# An antibody against a polar patch of a Burkholderiales protein

Serine, glycine and exposed charges give a binder little to bury, and polar groups stripped of water need new partners. That was the problem posed by this site on a cytoplasmic protein from Burkholderiales, a patch of strands and loops with only scattered nonpolar side chains.

Target sequence: MPKLNLIVHGSFLAALLALSGGAALAQDPTKVAPEIYKVTSDNQYARVLDIHLKPGAKSPMHSHPGYVAVALTPCKVRFSTPGGKSQEVEFKSGEASWRDSESHSVENLGTAECHVMNIEVKNATKEKKK

Starting antibody Fv: VH: EVQLVQSGPELKKPGASVKVSCKASGYTFTSHLINWVRQAPGQGLEWMGWIDTKTGQPTYADDFKGRFVFSLDTSVSTAYLQISSLKAEDTAVYYCERQDDDDNWGQGTLVTVSS VL: DIQVTQSPSSLSASVGDRVTITCITSTDVHNKLNWYQQKPGKVPKLLISGATTLEPGVPSRFSGSGSGTDFTLTISSLQPEDVATYYCLQYAAVALTFGQGTKVEIK

Modelled complex:
């Protein structure tokens, strides 16, 4: 009988994790990699992260709400997600792009530091409709 | 060609430990995460966690925090799953998986825990 | 953690039938959802990545649709070799979640 296999545990686990905030808090980039992700502004609308990723460095796996990423330097990076395909991406200096909520790690494949600003939008996950 | 080859089946008693290996070949081992997935007999797939093969940092699903430990030996391109204090409910097939251009699963390792 | 509810848990259909399987997530996962096939005695195989992208070598009778919280795997004309259990997986969060699976059988 499939009904019991997940309904109780799934709901229970989801509620406990949401209430405790354990895995989500541990995956905040400013908590798991404070030397890379530094908060420069945080208010009711947005949190701004200043990001410095040295050549060859790879961030721990971390989560973002929906955000705007602005490359302040040219960057060549590899994004890795646990369940998705890795992507090698090059950004030009000044390039800005929207990224949906996701979890990933980022490796700097270049020979220079990646300097990026992320503007996390605090209602981004509520923007599920288009 | 990308391959993940896992260690053979294990028969253990409750309270024992087991270490499952997952040897990767055909790619740069540290460029991709390794997921661990459990499937109890007749049951569905259950994500246990992953390990970052470059940094060695593991992440565990909540139900697998404690007795389950992921580790690496990058010199032989191998990921490990260790289960301590084995219980009968740990009887399952354990898979390692790498997701990228090709979806690659190990062949699975049956761990049987019985008195 | 993101809950994933897959339905139905099992189904039986005739060869040639259109089969649909759904996954509903507790939060918006955008397109971060995969579909896997596991034939009896075999390892799982990725069919659809990113909700809609058909993987190489997968027959065109398989398709994925949806985004956000509601996702569907469709087999347009069921074949005998499609007897398997199908799973969705969300990977939007750091903690991945499989659906509980849908067993597909031939009548």
């Amino acid at each position: 009988m499939p009904k019991l296999n997940l309904i109780v545990h799934g709901s229970f686990l989801a509620a406990l994790l949401a209430l405790s905030g354990g895995a989500a808090l541990a995956q905040d980039p400013t908590k798991v990699a404070p030397e890379i992700y530094k908060v420069t502004s945080d208010n009711q609308y947005a949190r701004v992260l200043d990001i410095h990723l040295k050549p060859g460095a790879k961030s721990p796996m971390h989560s973002h709400p929906g955000y705007v990423a602005v490359a302040l330097t040219p960057c060549k990076v590899r994004f890795s997600t646990p369940g998705g395909k890795s992507q090698e991406v090059e950004f030009k200096s000044g390039e800005a792009s929207w990224r949906d909520s996701e979890s990933h790690s980022v490796e700097n494949l270049g020979t220079a530091e990646c300097h990026v600003m992320n503007i996390e939008v605090k209602n981004a996950t509520k923007e599920k409709k288009k | 060609e990308v391959q993940l080859v896992q260690s053979g089946p294990e028969l253990k008693k409750p309270g024992a430990s087991v270490k499952v290996s997952c040897k990767a070949s055909g790619y740069t081992f540290t460029s991709h995460l390794i997921n661990w997935v459990r499937q109890a007999p007749g049951q569905g797939l259950e994500w246990m966690g992953w390990i970052d093969t470059k940094t060695g940092q593991p992440t565990y699903a909540d139900d697998f925090k404690g007795r389950f430990v992921f580790s690496l030996d990058t010199s032989v391109s191998t990921a490990y799953l260790q289960i301590s204090s084995l219980k009968a409910e740990d009887t399952a097939v354990y898979y390692c998986e790498r997701q990228d251009d090709d979806d690659n699963w190990g062949q699975g390792t049956l761990v049987t825990v019985s008195s | 953690d993101i809950q994933v509810t897959q339905s139905p848990s099992s189904l039986s259909a005739s060869v040639g039938d259109r089969v649909t399987i759904t996954c509903i997530t507790s939060t918006d996962v955008h397109n971060k959802l995969n579909w896997y096939q596991q034939k009896p005695g075999k390892v799982p195989k990725l069919l659809i990545s990113g909700a809609t992208t058909l993987e190489p070598g997968v027959p065109s009778r398989f398709s994925g649709s949806g985004s956000g919280t509601d996702f569907t795997l469709t087999i347009s004309s069921l074949q005998p070799e499609d007897v398997a259990t199908y799973y969705c997986l969300q990977y939007a969060a750091v903690a991945l979640t499989f659906g509980q699976g849908t067993k597909v059988e031939i009548k």

All structures and binding effects were computed rather than measured. Numbering runs sequentially along each chain, and each design was compared with the parent, the best design up to that point.

## 1. Heavy-chain 99 and light-chain 92

Heavy-chain p.Gln99Met in CDR-H3, with light-chain p.Ala92Leu in CDR-L3, was predicted to boost binding. Methionine gave up glutamine's hydrogen bond to the target's Gly83 backbone but extended the packing from Gly83 and Gly84 to Lys85. Leucine reached target Ser101, keeping some backbone hydrogen bonding to Ser103. The added packing may have outweighed lost polar contacts, including light-chain Lys32's salt bridge to target Glu102. This design became the parent.

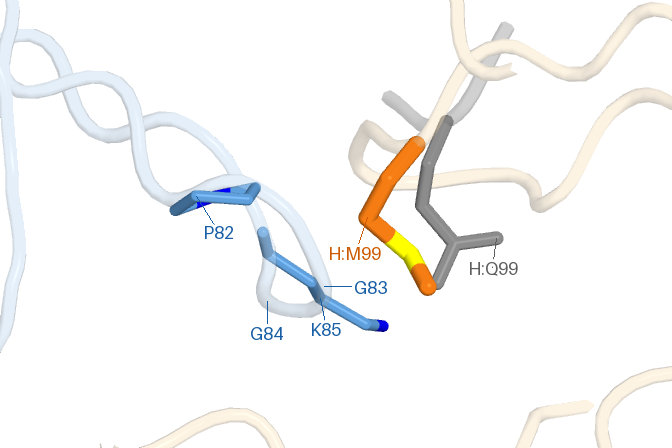
Heavy-chain p.Gln99Met near target Gly83, Gly84 and Lys85, with the old side chain gray, the new one orange and target residues blue. The close-ups each come from a single predicted structure, whose polar contacts are dashed; a bond that most other predictions lack is treated as absent in the text.

## 2. Heavy-chain 100 and light-chain 55

Heavy-chain p.Asp100Leu with light-chain p.Glu55Ile ranked far lower and gave no reliable pose. The aspartate had only grazed target Lys85 and Ser86, but the glutamate, in CDR-L2, had formed a salt bridge with Lys85. Removing both acids near that lysine may have been costly.

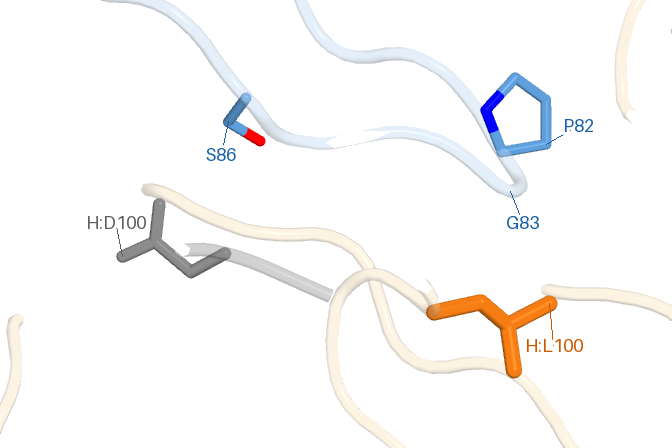
Heavy-chain p.Asp100Leu overlaid on the parent's pose, with target Pro82, Gly83 and Ser86.

## 3. Heavy-chain 99 and light-chain 95

Heavy-chain p.Met99Arg and light-chain p.Ala95Pro were expected to hurt badly. Arginine hydrogen-bonded to the target's Gly83 backbone but lost the packing on Gly84 and Lys85. The pose shifted, breaking heavy-chain hydrogen bonds to target Pro82 and Ser86. Neither residue at light-chain 95 made steady contact, though proline may have constrained the loop.

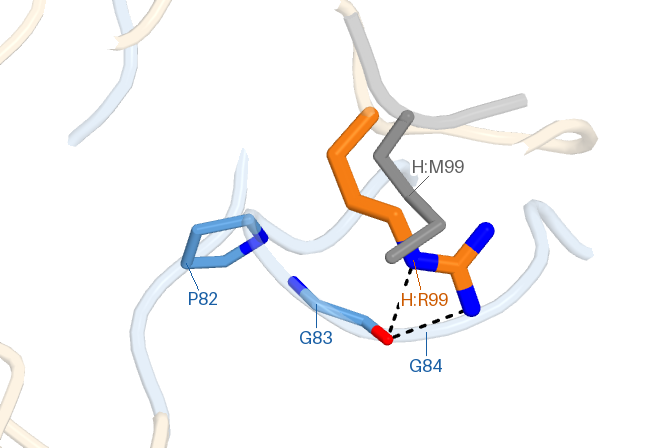
Heavy-chain p.Met99Arg near target Pro82, Gly83 and Gly84, with the parent overlaid on the new pose.

## 4. Heavy-chain 33 and light-chain 34

A large predicted loss of binding followed heavy-chain p.Leu33Gly and light-chain p.Asn34Lys, and no dependable pose emerged. The CDR-H1 leucine had rested against target Ser80 and Pro82, a contact glycine probably could not replace. The longer, charged lysine may also have disrupted the asparagine's hydrogen bond to the target's Gly83 backbone.

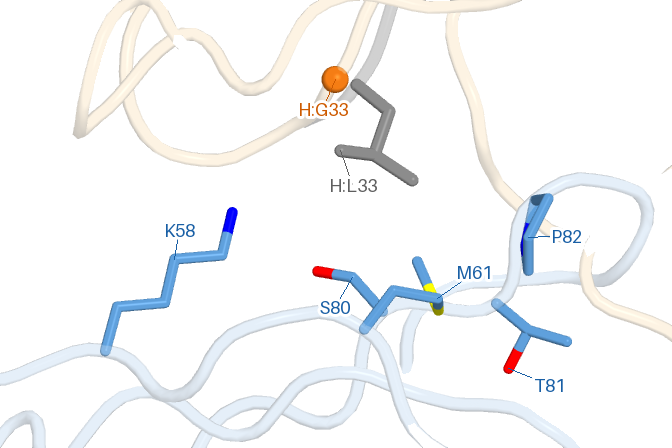
Heavy-chain p.Leu33Gly overlaid on the parent's pose, with target Met61, Ser80 and Pro82.

## 5. Light-chain 91 and 95

With light-chain p.Tyr91Phe and p.Ala95Gly, the design ranked lower. Phenylalanine covered target Gly83 and Gly84 as tyrosine had, and position 95 still lacked steady contact, so local contacts did not explain the result. The pose moved, however, and heavy-chain Asp52 lost its salt bridge to target Lys58.

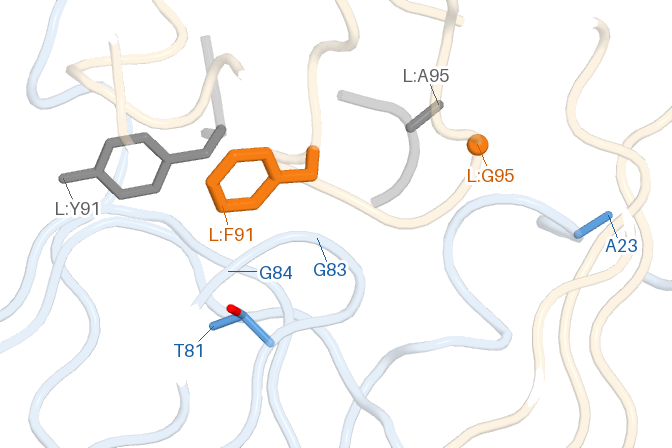
Light-chain p.Tyr91Phe and p.Ala95Gly with target Ala23, Thr81, Gly83 and Gly84.

## 6. Heavy-chain 31 and 54

Heavy-chain p.Ser31Phe and p.Lys54Arg were predicted to diminish binding sharply, leaving the pose uncertain. The serine had lightly touched target Arg78 and Ser80, while the CDR-H2 lysine had packed against target Lys58 and paired with Glu107. Arginine preserved the charge, so its shape or the phenyl ring's bulk may have been the obstacle.

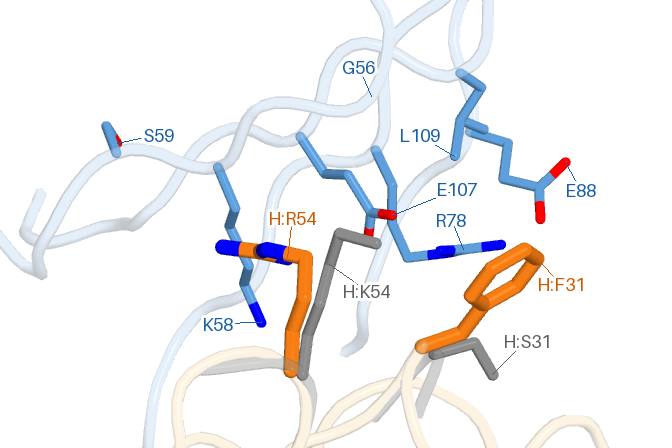
Heavy-chain p.Ser31Phe and p.Lys54Arg overlaid on the parent's pose, with target Lys58, Arg78 and Glu107.

## 7. Heavy-chain 100 and light-chain 55

Heavy-chain p.Asp100Lys with light-chain p.Glu55Tyr was expected to hurt severely, and no convincing complex was modelled. The pair removed the salt-bridge partner of target Lys85 and introduced a like charge nearby. As in design 2, the two positions' effects could not be separated.

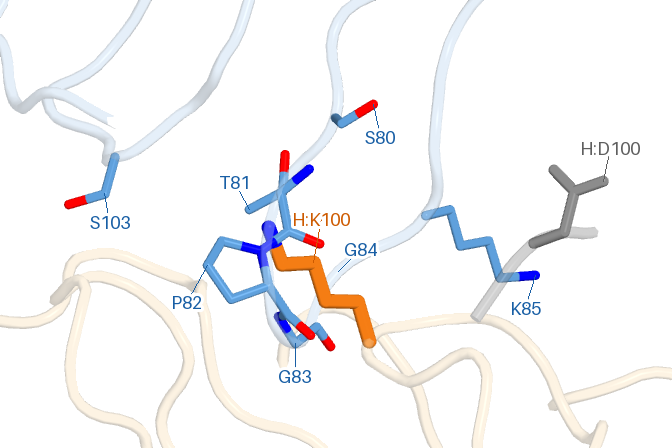
Heavy-chain p.Asp100Lys overlaid on the parent's pose, with target Gly83, Gly84 and Lys85.

## 8. Light-chain 32 and 92

Light-chain p.Lys32Ile plus p.Leu92Phe ranked far below the parent, without a trustworthy pose. Both original residues had met target Ser101, the CDR-L1 lysine by hydrogen-bonding to its backbone and the leucine by packing. Isoleucine's side chain could not donate that bond, and the pair made the surface facing a polar loop more hydrophobic.

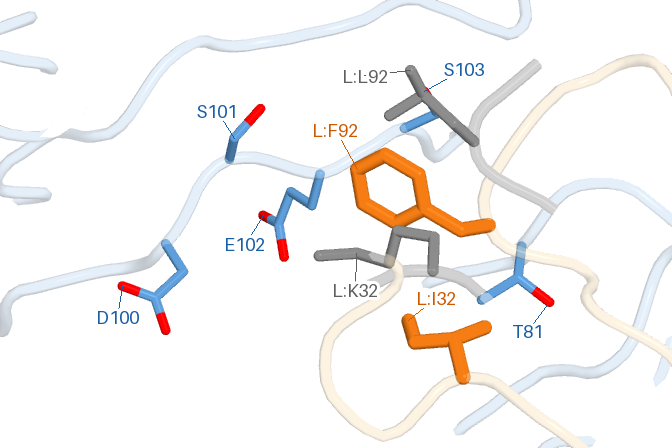
Light-chain p.Lys32Ile and p.Leu92Phe with target Asp100, Ser101, Glu102 and Ser103.

## 9. Heavy-chain 52 and light-chain 91

Predicted binding fell steeply with heavy-chain p.Asp52Thr and light-chain p.Tyr91Ser, and the pose was unresolved. Threonine lacked the charge that had paired with target Lys58, and serine lacked the ring that had covered target Gly83 and Gly84. Either loss might have sufficed.

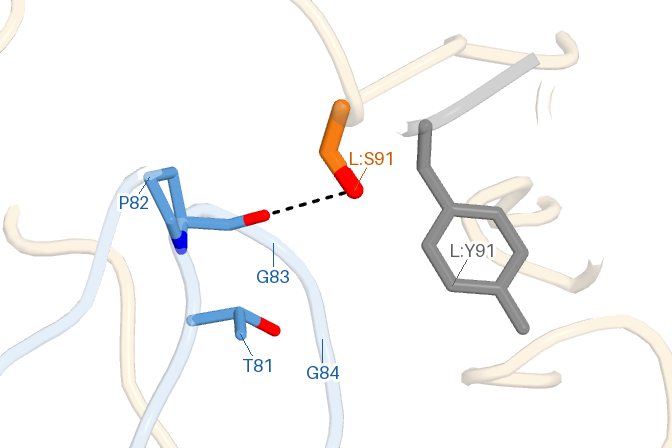
Light-chain p.Tyr91Ser with target Pro82, Gly83 and Gly84.

## 10. Heavy-chain 100 and light-chain 91

Heavy-chain p.Asp100Ser and light-chain p.Tyr91Met ranked much lower, with no reliable placement. Flexible methionine may have been a poor substitute for a flat ring over target Gly83 and Gly84. Yet every design replacing heavy-chain Asp100 had fared badly, so that acid possibly mattered more than its faint contacts suggested.

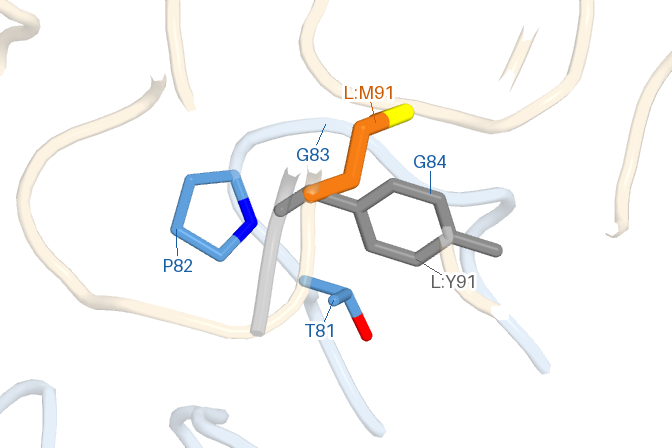
Light-chain p.Tyr91Met overlaid on the parent's pose, with target Thr81, Gly83 and Gly84.

## 11. Heavy-chain 99 and light-chain 92

Heavy-chain p.Met99Ser with light-chain p.Leu92Gln left predicted binding essentially unchanged. Serine only brushed target Thr81 through Gly84, while glutamine replaced packing on target Ser101 with a hydrogen bond. Gain and loss may have cancelled, or both positions may have been tolerant. The parent was retained.

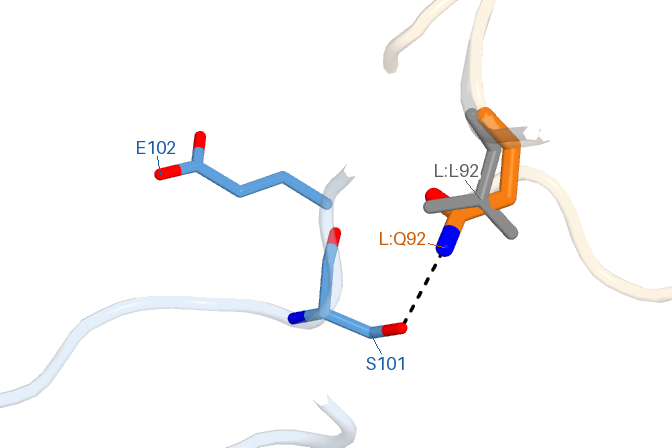
Light-chain p.Leu92Gln near target Ser101 and Glu102, with the parent overlaid on the new pose.

## 12. Light-chain 94 and 95

Light-chain p.Val94Met and p.Ala95Trp were expected to hurt. Valine had packed against target Gln27 and Met61; methionine exchanged Met61 for Ser63 and gained a backbone hydrogen bond to Ser103. Tryptophan found no steady partner. As in design 5, the pose shifted and heavy-chain Asp52 parted from target Lys58, a possible shared cause.

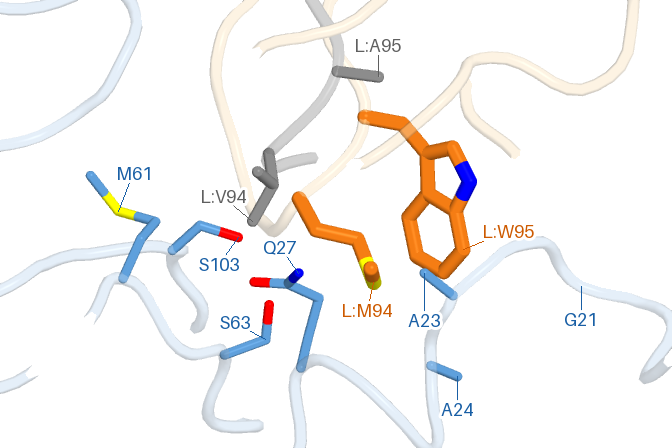
Light-chain p.Val94Met and p.Ala95Trp with target Gln27, Met61, Ser63 and Ser103.

## 13. Heavy-chain 33 and light-chain 92

Heavy-chain p.Leu33Tyr with light-chain p.Leu92Phe was predicted to boost binding greatly. Where leucine had met target Ser80 and Pro82, tyrosine spanned Met61, Ser80, Gly83 and Gly84 and hydrogen-bonded to Ser105. A ring with a polar tip plausibly suited this mixture of exposed backbone and hydroxyls. Phenylalanine added target Glu102 to its packing, suggesting that it alone had not caused design 8's decline.

The pose shifted, and heavy-chain Asn35 moved its hydrogen bond from the target's Pro82 backbone to Gly83. This design became the parent.

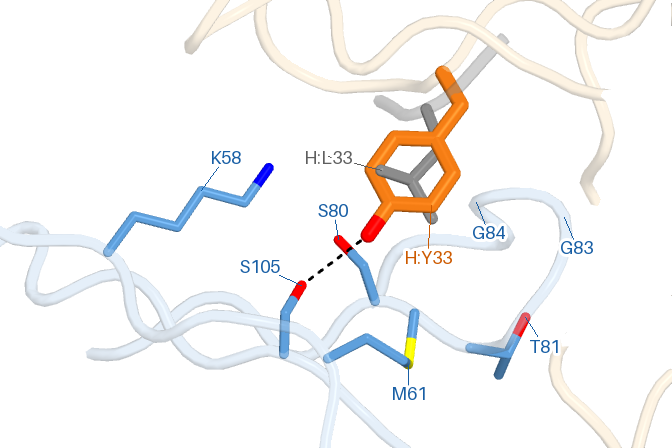
Heavy-chain p.Leu33Tyr with target Met61, Ser80, Gly83, Gly84 and Ser105.

## 14. Heavy-chain 33 and light-chain 92

Heavy-chain p.Tyr33Leu and light-chain p.Phe92Ala, both returns to starting residues, ranked far lower. Leucine merely skimmed target Lys58, Met61 and Pro82 and lost the Ser105 bond, while alanine gave up the packing on target Ser101 and Glu102. Several original polar contacts reappeared in the shifted pose but apparently did not compensate.

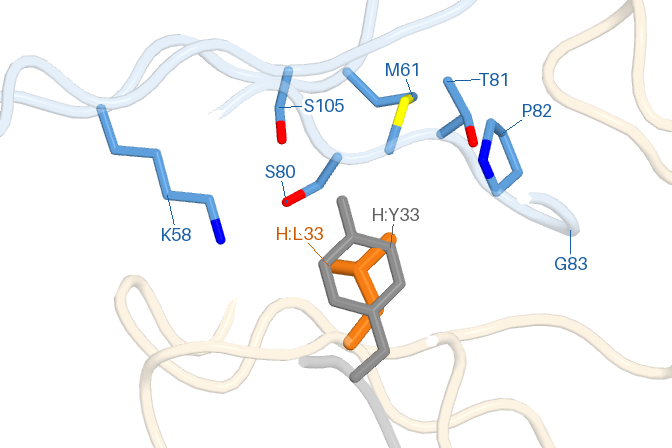
Heavy-chain p.Tyr33Leu with target Lys58, Met61, Pro82 and Ser105.

## 15. Heavy-chain 55 and light-chain 55

Heavy-chain p.Thr55Leu and light-chain p.Glu55Ala were expected to help. The CDR-H2 leucine kept threonine's contact with target Lys58 and reached Pro60, a natural nonpolar partner. The glutamate no longer made steady contact in this parent, which may explain why it could now be replaced. Light-chain Ser49 gained a hydrogen bond to target Lys85, although light-chain Phe92 lost its contacts with target Glu102 and Ser103. Both mutations were kept.

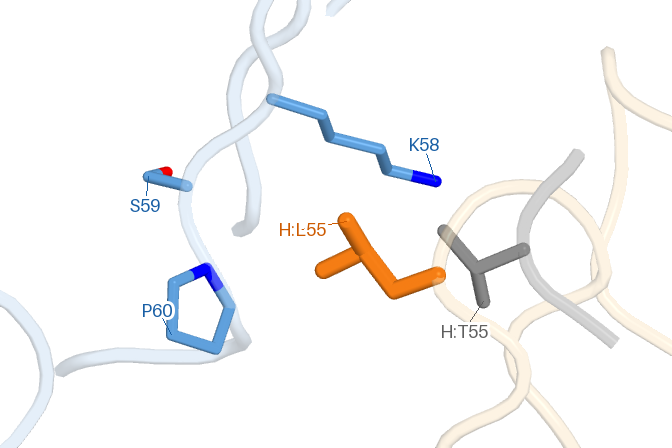
Heavy-chain p.Thr55Leu with target Lys58, Ser59 and Pro60.

## What the predictions favor

Design 15 was the best overall, ranking far above the start with a confidently predicted interface. It carried heavy-chain p.Leu33Tyr, p.Thr55Leu and p.Gln99Met, and light-chain p.Glu55Ala and p.Ala92Phe.

Final antibody Fv: VH: EVQLVQSGPELKKPGASVKVSCKASGYTFTSHYINWVRQAPGQGLEWMGWIDTKLGQPTYADDFKGRFVFSLDTSVSTAYLQISSLKAEDTAVYYCERMDDDDNWGQGTLVTVSS VL: DIQVTQSPSSLSASVGDRVTITCITSTDVHNKLNWYQQKPGKVPKLLISGATTLAPGVPSRFSGSGSGTDFTLTISSLQPEDVATYYCLQYFAVALTFGQGTKVEIK

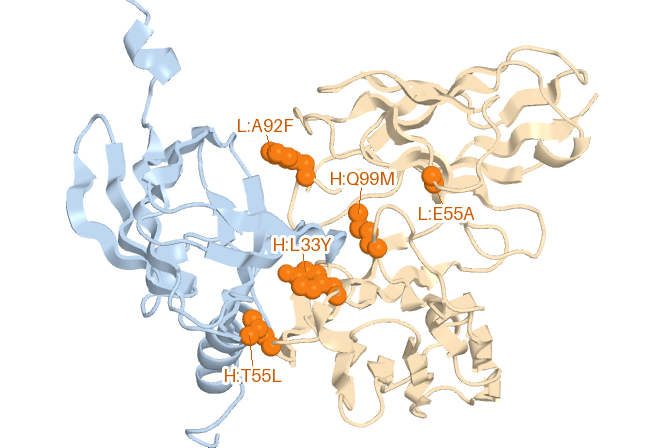
The final complex, with the target pale blue, the binder pale orange and side chains differing from the start as orange spheres.

Mutations always came in pairs, so individual preferences remained inferences. The predictions favored aromatic cover over target Met61 and the Ser80 to Lys85 stretch, supplied by heavy-chain Tyr33 and Trp50 and light-chain Tyr91, with heavy-chain Asn35 bonding to the Gly83 backbone. Nonpolar side chains added packing at heavy-chain 55 and 99 and light-chain 92, though the latter two tolerated a polar pair. Charges were matched, with heavy-chain Asp52, Lys54 and Asp101 meeting target Lys58, Glu107 and Lys85, respectively.

The predictions argued against shrinking heavy-chain 33, replacing light-chain Tyr91 or heavy-chain Asp100, and disturbing light-chain Ala95 or an engaged salt bridge at target Lys58. They favored added bulk where it found a target surface to rest on.